# A nanobody against a clostridial FeoA-like domain

The surface this nanobody covers on the ferrous iron transporter FeoA-like domain-containing protein from Clostridium is built around a β-strand whose backbone is open to hydrogen bonding. Beside the strand lie hydrophobic side chains, a cluster of charged ones and a loop containing two prolines. Both the structures and the binding outcomes described here are predictions, with no experimental measurements behind them.

Target sequence: MTIYNMKVGQTGTVRDIIGDPRLAKRLKALGCVKGTQVKIKLVAPLGDPILISFRGFDLAIRKNDAKNIYLNV

Starting nanobody: QVQLQESGGGLVQPGGSLRLSCAASGSLSSDNYMGWYRQVPGKERELVATINSDGKANFADSARGRFTISRGNAKNTVYLQMNNLKPEDTAVYYCWSLRVYVPVQQTWGQGTQVTVSS

Predicted starting complex, target first:
Amino acid sequence: MTIYNMKVGQTGTVRDIIGDPRLAKRLKALGCVKGTQVKIKLVAPLGDPILISFRGFDLAIRKNDAKNIYLNV
Amino acid sequence: QVQLQESGGGLVQPGGSLRLSCAASGSLSSDNYMGWYRQVPGKERELVATINSDGKANFADSARGRFTISRGNAKNTVYLQMNNLKPEDTAVYYCWSLRVYVPVQQTWGQGTQVTVSS
């Protein structure tokens, strides 16, 4: 299941980030790697960007990038 | 850090049009979303429209079909074209920016007044 398909309040653990090596590198630098617990905190009005929470802080991500982030829910 | 300056507000008759402009100073990255909120005194700010770095626009239901949003050629300016204005569109309009892939940081302009009255 990708972040794109998730609803506000759902949690999951990062399984994989596929299809965009630059996205994977950006998230790794912020501490979001395989095994990181992530919560969908807000979908902005109109669905883009999406706010996620992990490791005690919030991050806005692009809707299209959310399609590349797979979670175990 | 981005700073935002609005212009183009004013007084207009019902059915009229206005074009708001927002100039961003400082460095914008491809990761900045921009848009417009509005606020009626005594109420919370409400989203009007957003535009992402790729030029994709999204609109609140109250704005859909009457307003358009665009970015300038250099992508440092955002425009809100407002057509068929109604008295309920009277508000302070705020330019807004959100950077993705950093800890959440919103930026707001100072606002520009739009008044629609007969």
């Amino acid at each position: 299941m990708t972040i794109y398909n998730m609803k506000v309040g759902q949690t999951g653990t990062v399984r994989d980030i596929i299809g965009d090596p630059r996205l994977a590198k950006r998230l790794k630098a912020l501490g979001c790697v395989k095994g990181t617990q992530v919560k969908i905190k807000l979908v902005a009005p109109l669905g883009d960007p999406i706010l996620i929470s992990f490791r005690g802080f919030d991050l806005a991500i692009r809707k299209n990038d959310a399609k590349n982030i797979y979670l175990n829910v | 850090q981005v700073q935002l300056q609005e212009s183009g507000g004013g007084l207009v008759q019902p059915g009229g049009s206005l074009r708001l402009s927002c100039a961003a100073s400082g460095s914008l990255s491809s990761d900045n979303y921009m848009g417009w909120y509005r606020q009626v005194p005594g109420k919370e700010r409400e989203l009007v429209a957003t535009i992402n770095s790729d030029g994709k626009a999204n609109f609140a239901d109250s704005a859909r079909g009457r307003f358009t949003i665009s970015r300038g050629n250099a992508k440092n300016t955002v425009y809100l074209q407002m057509n068929n204005l109604k008295p309920e569109d009277t508000a302070v309009y705020y330019c807004w920016s959100l950077r993705v892939y950093v800890p959440v940081q919103q930026t707001w302009g100072q606002g520009t007044q739009v008044t629609v009255s007969s």

Residues are numbered sequentially along each chain, without an antibody numbering scheme. In the starting complex, the binder's third complementarity-determining region (CDR3) lies along the strand, with Tyr101 and Val104 forming backbone hydrogen bonds to target Ala60 and Asp58, respectively. In CDR1, Asp31 forms salt bridges with target Arg26 and Arg62, and Tyr33 hydrogen-bonds to target Asp48. The framework and CDR2 meet the target's loop at Pro45 and Leu46. Each mutant is made from the running best and compared with it.

## The strand edge and the proline loop

The sequence containing N58G/L98V/V104N is predicted to bind the target more tightly than the starting nanobody. In CDR3, Asn104 gives up the valine's packing on target Leu51 and the strand, but keeps the backbone bond to target Asp58 and adds a side-chain hydrogen bond to that residue's backbone. Binder Val98 rests on target Ala60 as the leucine did. In CDR2, Gly58 largely releases target Leu46, while Thr50 settles against target Pro45. The binder's Asp31 loses its salt bridge to target Arg26. No single mutation can take the credit, and all three enter the running best.

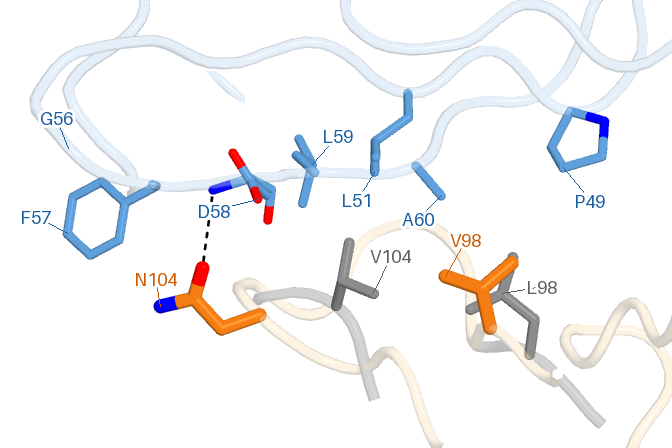
V104N and L98V beside target Leu51, Phe57, Asp58, Leu59 and Ala60, with old side chains in gray, new ones in orange and target residues in blue. Each close-up shows one of several predicted models, with close polar atoms joined by dashes; only those that persist from model to model count as bonds in the text.

Q106E appears, in the model, to have no appreciable effect on binding. Gln106 of CDR3 only grazes target Leu51 and Asp58, and the glutamate places a negative charge near that aspartate. Any repulsion is presumably mild at so loose a contact. The running best keeps glutamine.

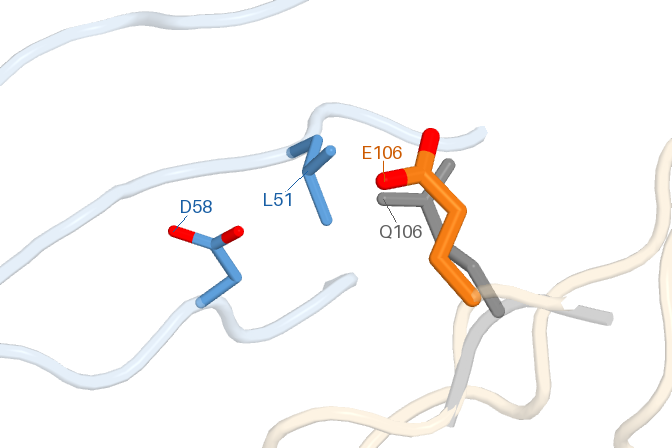
Q106E beside target Leu51 and Asp58.

What F59A does is boost predicted binding. This CDR2 residue hardly reaches target Pro45 as either phenylalanine or alanine, but with the ring gone, framework Leu47 gains contact with target Leu42 and Ala44. The benefit therefore seems indirect, with the smaller side chain letting neighboring hydrophobic surfaces meet. Ala59 is carried forward.

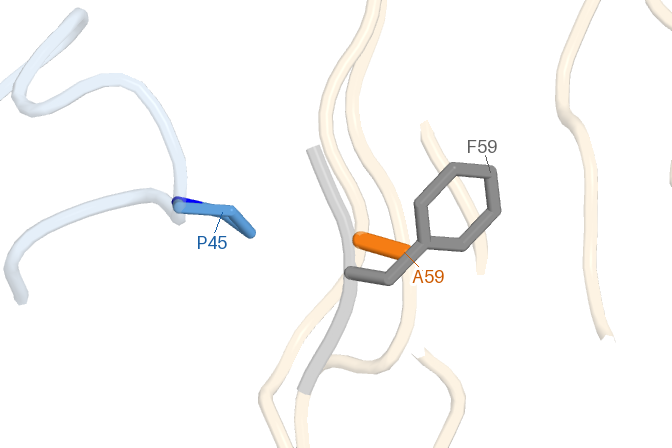
F59A near target Pro45.

A57M/G58V likely makes a much poorer binder than the running best, according to the prediction. Binder Met57 loses the alanine's faint contact with target Leu46, while Val58 presses on target Pro45 and Leu46. Meanwhile, binder Leu47 parts from target Leu42 and Ala44, and binder Thr50 from Ala44. Bulk against the loop may hold the neighboring framework away. Neither mutation is kept.

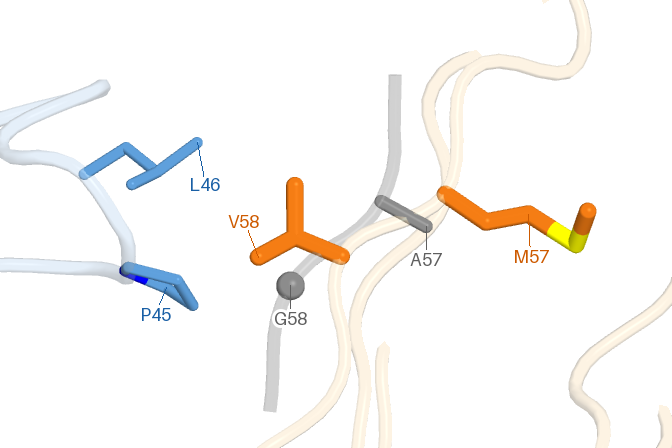
G58V and A57M beside target Pro45 and Leu46.

## The charged cluster and the CDR3 contacts

D31Y/A59G/R99N makes the nanobody bind far worse in the model. In CDR1, Tyr31 lies against target Arg62 but cannot replace the aspartate's salt bridge. Binder Gly59 still skims target Pro45, and Asn99 loses the arginine's marginal contact with target Ala60. Packing also lapses between binder Leu47 and target Leu42, and between binder Val100 and target Ile61. These losses cannot be weighed separately, and the running best stands.

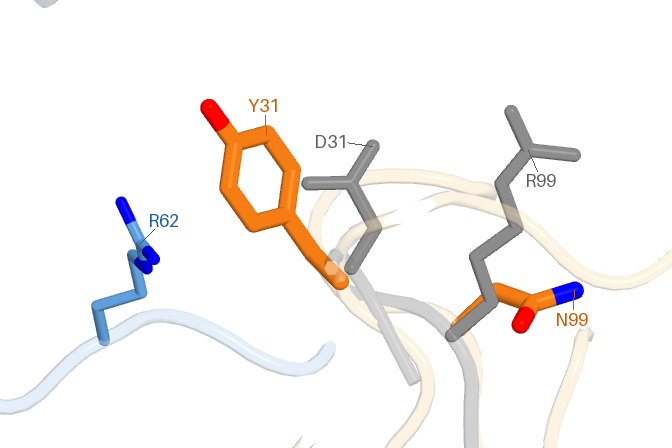
D31Y and R99N with target Arg62.

Computationally, the binder carrying P103L/Q105G compares favorably with the running best. Pro103 of CDR3 sits on target Leu30, Phe57 and Leu59, whereas the leucine engages target Leu30, Phe54 and Phe57. A longer, flexible hydrocarbon plausibly suits this aromatic patch. Binder Gly105 only brushes target Asp58, though its backbone freedom could also help. Both mutations join the running best.

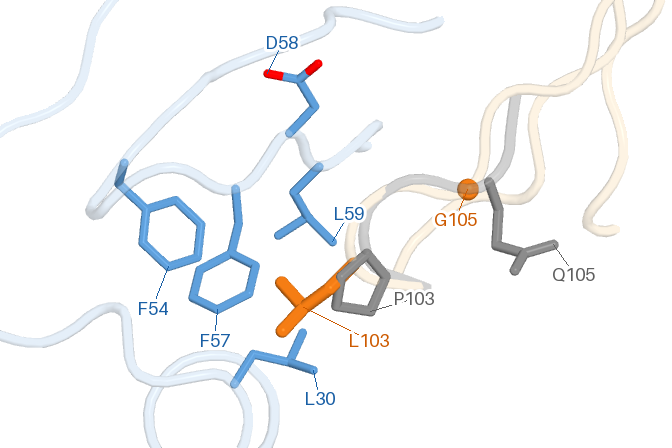
P103L and Q105G with target Leu30, Phe54, Phe57, Asp58 and Leu59.

The sequence containing R99N/N104P is predicted to bind far more loosely. Binder Asn104 lies against target Phe57 and bonds to the backbone of target Asp58, and proline keeps none of this. With no backbone NH and no polar side chain, it is ill equipped to pair with a strand. Binder Leu103 also slips off target Phe54, while Asn99 gives up only a glancing contact. A new hydrogen bond from binder Gln106 to target Asp58 does not compensate, and the mutant is dropped.

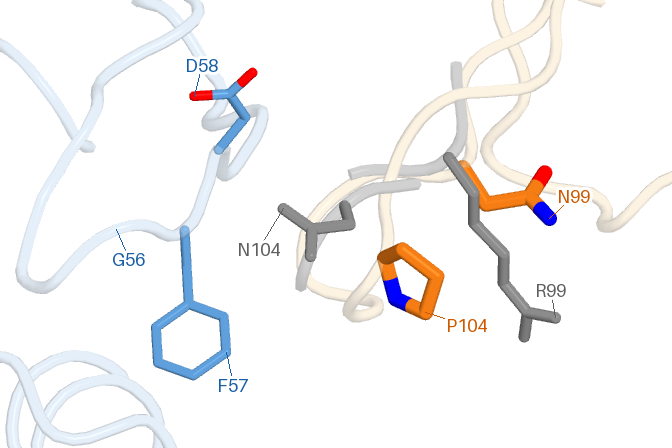
N104P and R99N with target Gly56, Phe57 and Asp58.

## Around target Asp48 and the prolines

Y33L/K56M appears to impair modelled binding severely. Binder Tyr33 hydrogen-bonds to target Asp48 and Arg62 and lies against Asp48 and Pro49. Leucine offers only nonpolar contact, with target Ala44 and Pro49. In CDR2, Met56 leans on target Leu46 more than the lysine did, and in CDR3, Val100 loses target Ile61. Either mutation could be responsible, and neither is retained.

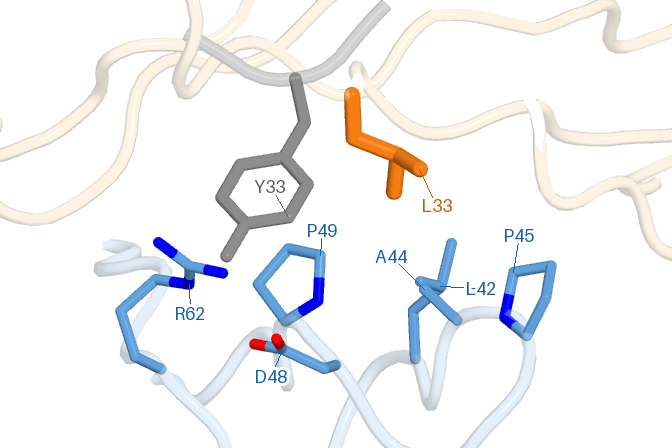
Y33L among target Ala44, Pro45, Asp48, Pro49 and Arg62.

The predicted effect of Y33R/L103Q is to reduce binding. Binder Arg33 forms a salt bridge with target Asp48, but also comes close to the positive charge of target Arg62, which may offset the gain. Binder Gln103 keeps target Phe57 and loses Leu30 and Phe54, as might be expected of a polar amide on a hydrophobic patch. The running best is unchanged.

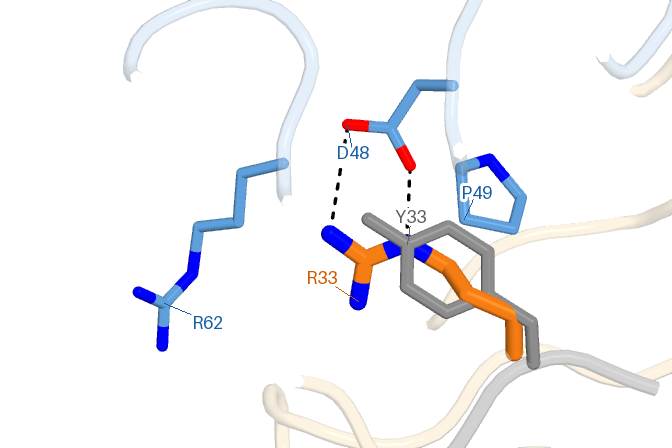
Y33R beside target Asp48, Pro49 and Arg62.

With Y33W/G58Y/V100W, the nanobody is expected to be a far poorer binder than the running best. Binder Trp100 extends the valine's reach to target Asp48 and Pro49, and Tyr58 covers target Pro45 and Leu46. Binder Trp33 keeps target Pro49 without the tyrosine's hydrogen bonds. At the same time, binder Leu47 loses target Leu42 and Ala44, and Thr50 loses target Pro45, suggesting that the large rings prop the surfaces apart. The mutant is discarded.

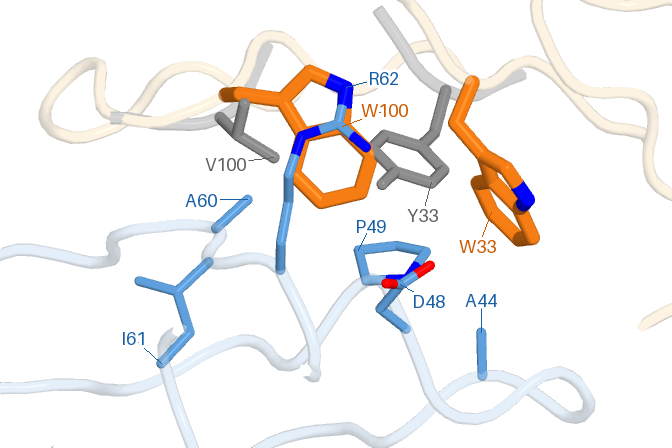
V100W and Y33W with target Asp48, Pro49, Ala60, Ile61 and Arg62.

G58L/R99M/Q106F makes the nanobody bind much worse, as computed. The CDR3 contacts change little: Met99 remains at the fringe of target Ala60, and Phe106 rests on target Leu51 as the glutamine does in the running best. Binder Leu58 adds contact with target Pro45 and Leu46, but Leu47 again loses target Leu42 and Ala44, and Tyr33 no longer lies against target Asp48. The recurrence points to crowding at binder position 58, although that mutation is not isolated. Nothing is carried forward.

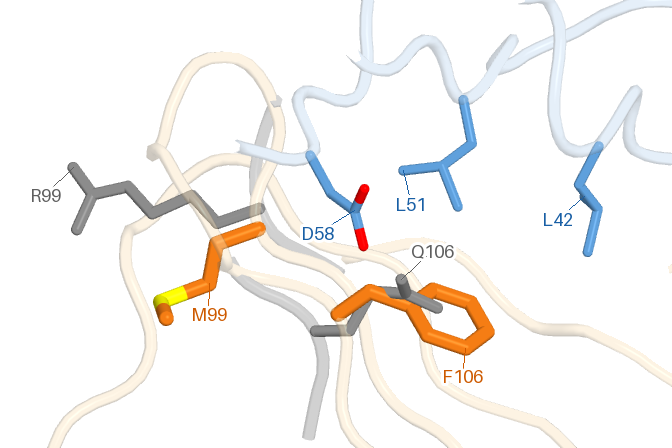
Q106F and R99M with target Leu42, Leu51 and Asp58.

## The aromatic patch and the strand backbone

Computationally, the binder carrying N32E/L103S/Q106E binds less favorably than the running best. Its Ser103 retains target Phe57 but seems too short and polar to engage Leu30 and Phe54. Binder Glu106 stays on target Leu51 with its charge near target Asp58, and binder residue 32 makes no lasting contact in either form. Since Q106E alone was neutral in an earlier background, the lost leucine is the likeliest cause. The mutant is set aside.

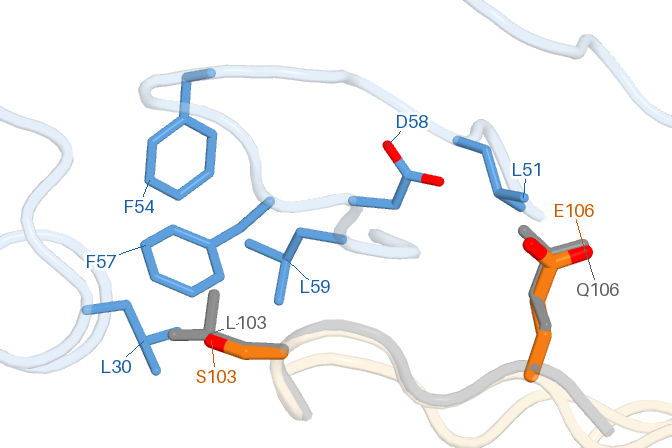
L103S and Q106E with target Leu30, Leu51, Phe54, Phe57 and Asp58.

The sequence containing Y33M/G58T/Y101Q is predicted to bind much more loosely. Binder Tyr101 nestles among target Arg26, Ile61, Arg62 and Asp65. Glutamine preserves the hydrogen bonds to target Ala60 and Asp65, but loses the ring's packing and the bond to the Arg62 backbone. Binder Met33 lacks the tyrosine's hydrogen bonds, Thr58 meets target Leu46, and Asp31 loses its salt bridge to target Arg62. Removing so well embedded a ring probably contributes, though its share is unknown. The running best stands.

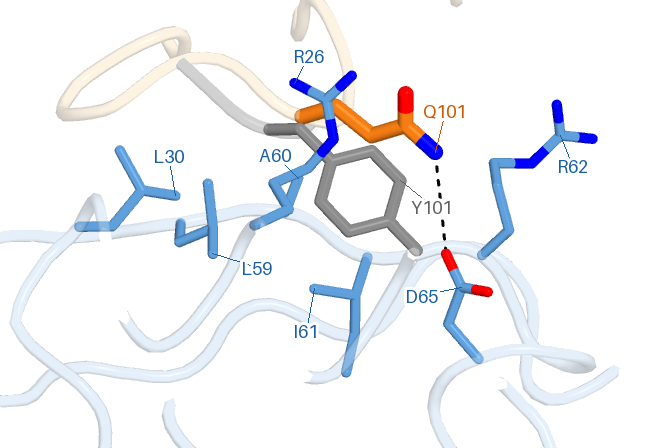
Y101Q among target Arg26, Ala60, Ile61, Arg62 and Asp65.

N104T appears to impair binding in the model. Binder Thr104 keeps the backbone-to-backbone bond with target Asp58, but loses the side-chain bond to that backbone and the contact with target Phe57. This single mutation shows that the side chain itself matters to the prediction, probably because asparagine's amide reaches farther than threonine's hydroxyl. Asn104 stays.

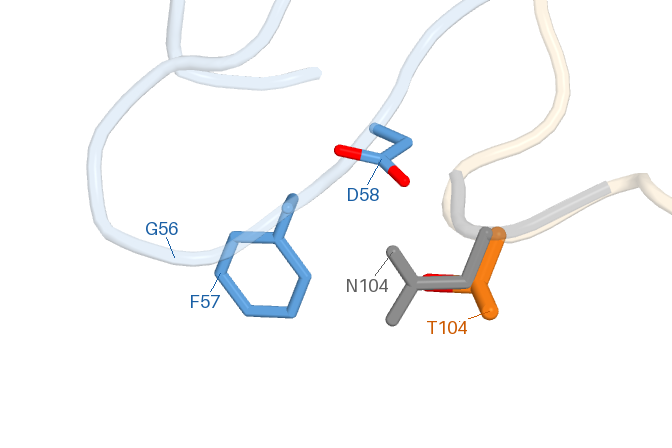
N104T beside target Gly56, Phe57 and Asp58.

What V102I/L103W/N104I does is sharply reduce predicted binding. Binder Ile104 has no stable hold on the target, losing even the backbone pairing with target Asp58. Binder Trp103 contacts target Leu30 and Phe57 but misses Phe54 despite its size, and Ile102 is as peripheral as the valine. Farther off, binder Leu47 loses target Pro45, and binder Tyr37 replaces Trp96 against target Leu42. The broken strand pairing is a plausible main cause, and none of the mutations is kept.

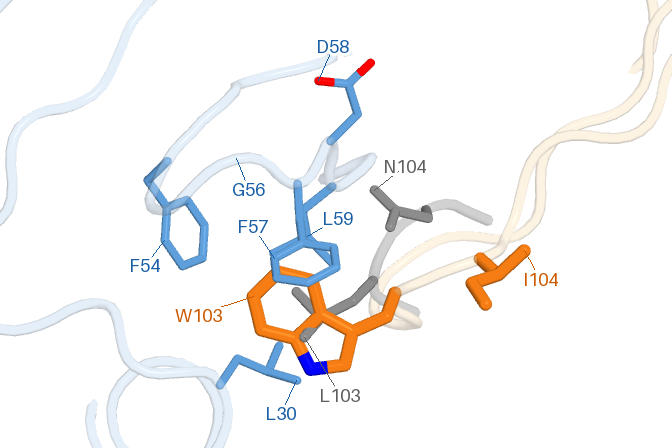
L103W and N104I with target Leu30, Phe54, Phe57 and Asp58.

## CDR1 and CDR2 against the target loop

T50Y yields what is predicted to be a far poorer binder than the running best. Thr50 of CDR2 rests on target Pro45, and the tyrosine spreads onto target Ala44 and Pro49 as well. In exchange, binder Leu47 loses target Leu42 and Ala44, and binder Trp96 loses Leu42. The ring seems to act as a wedge, gaining contacts at its neighbors' expense. Threonine is retained.

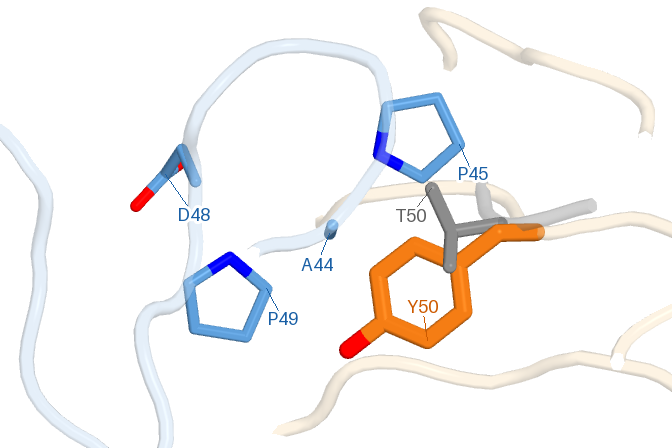
T50Y beside target Ala44, Pro45, Asp48 and Pro49.

N52D/A59F/R99I makes the modelled nanobody bind worse. Direct contacts do not explain this, since all three binder positions touch the target faintly or not at all, before and after. However, binder Leu47 and Trp96 leave target Leu42 as binder Tyr37 moves onto it, and Thr50 leaves target Pro45. Restoring the phenylalanine probably undoes the benefit of F59A. The running best is unchanged.

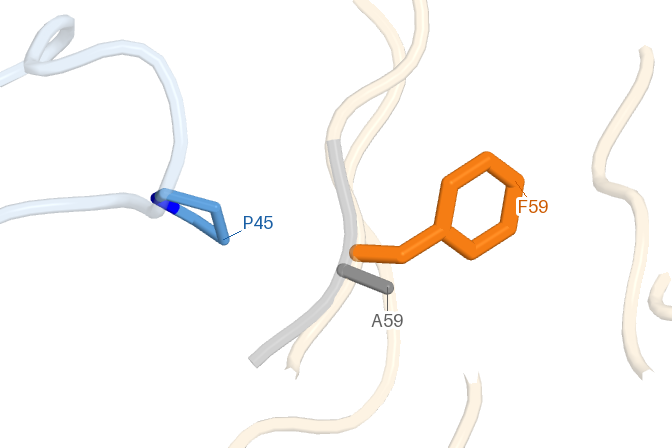
A59F near target Pro45.

Computationally, the binder carrying Y33M/A59Y compares very unfavorably with the running best. Its Met33 lies against target Asp48 and Pro49 without hydrogen bonding. Binder Tyr59 scarcely reaches target Pro45, yet the rearrangement seen with phenylalanine returns: binder Tyr37 takes over target Leu42 from Leu47 and Trp96, and Thr50 loses target Pro45. This again implicates a ring at binder position 59, though Met33 may add to the cost. Both mutations are dropped.

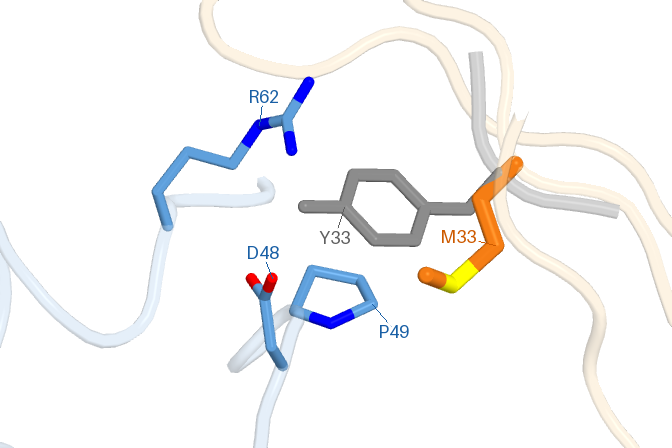
Y33M beside target Asp48, Pro49 and Arg62.

The sequence containing Y33V/M34V/S53G is predicted to bind the target more tightly. Binder Val33 keeps contact with target Pro49 while surrendering the tyrosine's hydrogen bonds, and binder Asn52 now bonds to target Asp48 instead. Binder Gln106 gains a hydrogen bond to target Asp58, whereas Asp31 loses its salt bridge to target Arg62 and Val100 loses target Ile61. Binder residues 34 and 53 have no steady contact before or after, so any effect of theirs is presumably on loop shape. Together, the smaller residues may give Asn52 room to approach. All three mutations are kept.

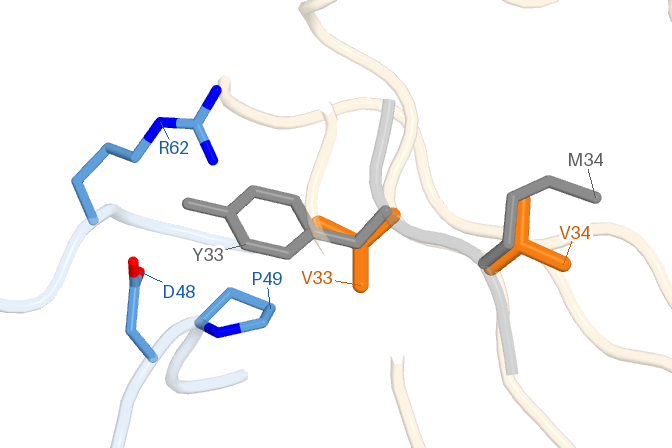
Y33V and M34V with target Asp48, Pro49 and Arg62.

## The interface as a whole

The best design overall carries Y33V/M34V/S53G/N58G/F59A/L98V/P103L/V104N/Q105G. It is predicted to bind far better than the starting nanobody, and its interface is modelled with confidence.

Final sequence: QVQLQESGGGLVQPGGSLRLSCAASGSLSSDNVVGWYRQVPGKERELVATINGDGKAGAADSARGRFTISRGNAKNTVYLQMNNLKPEDTAVYYCWSVRVYVLNGQTWGQGTQVTVSS

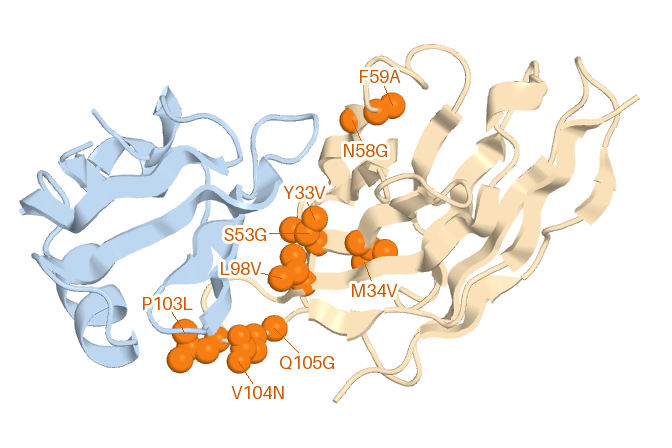
The final complex, with the target in pale blue, the binder in pale orange and side chains that differ from the start as orange spheres.

The predictions favor a CDR3 that pairs with the target's backbone at Asp58 and Ala60 and covers the neighboring side chains. In the binder, this means tyrosine at 101 against target Arg26, Ile61, Arg62 and Asp65, leucine at 103 on the patch around target Phe54 and Phe57, and compact valines at 98 and 100 over target Ala60. Asparagine is preferred at 104, where its amide adds a bond to the strand. Mutants with polar residues at 103, or with proline, threonine or isoleucine at 104, fare worse, although only the threonine is tested alone.

Opposite the target's proline loop, the predictions favor small binder residues: threonine at 50, glycine at 58 and alanine at 59. These accompany close packing of binder Leu47 on target Leu42, Ala44 and Pro45, and of binder Trp96 on target Leu42. Binder position 33 contacts target Pro49 in every variant, and valine serves there in a design where Asn52 supplies the hydrogen bond to target Asp48. What the predictions most consistently disfavor is added bulk at binder positions 50, 58 and 59, where a larger side chain tends to cost the packing around it.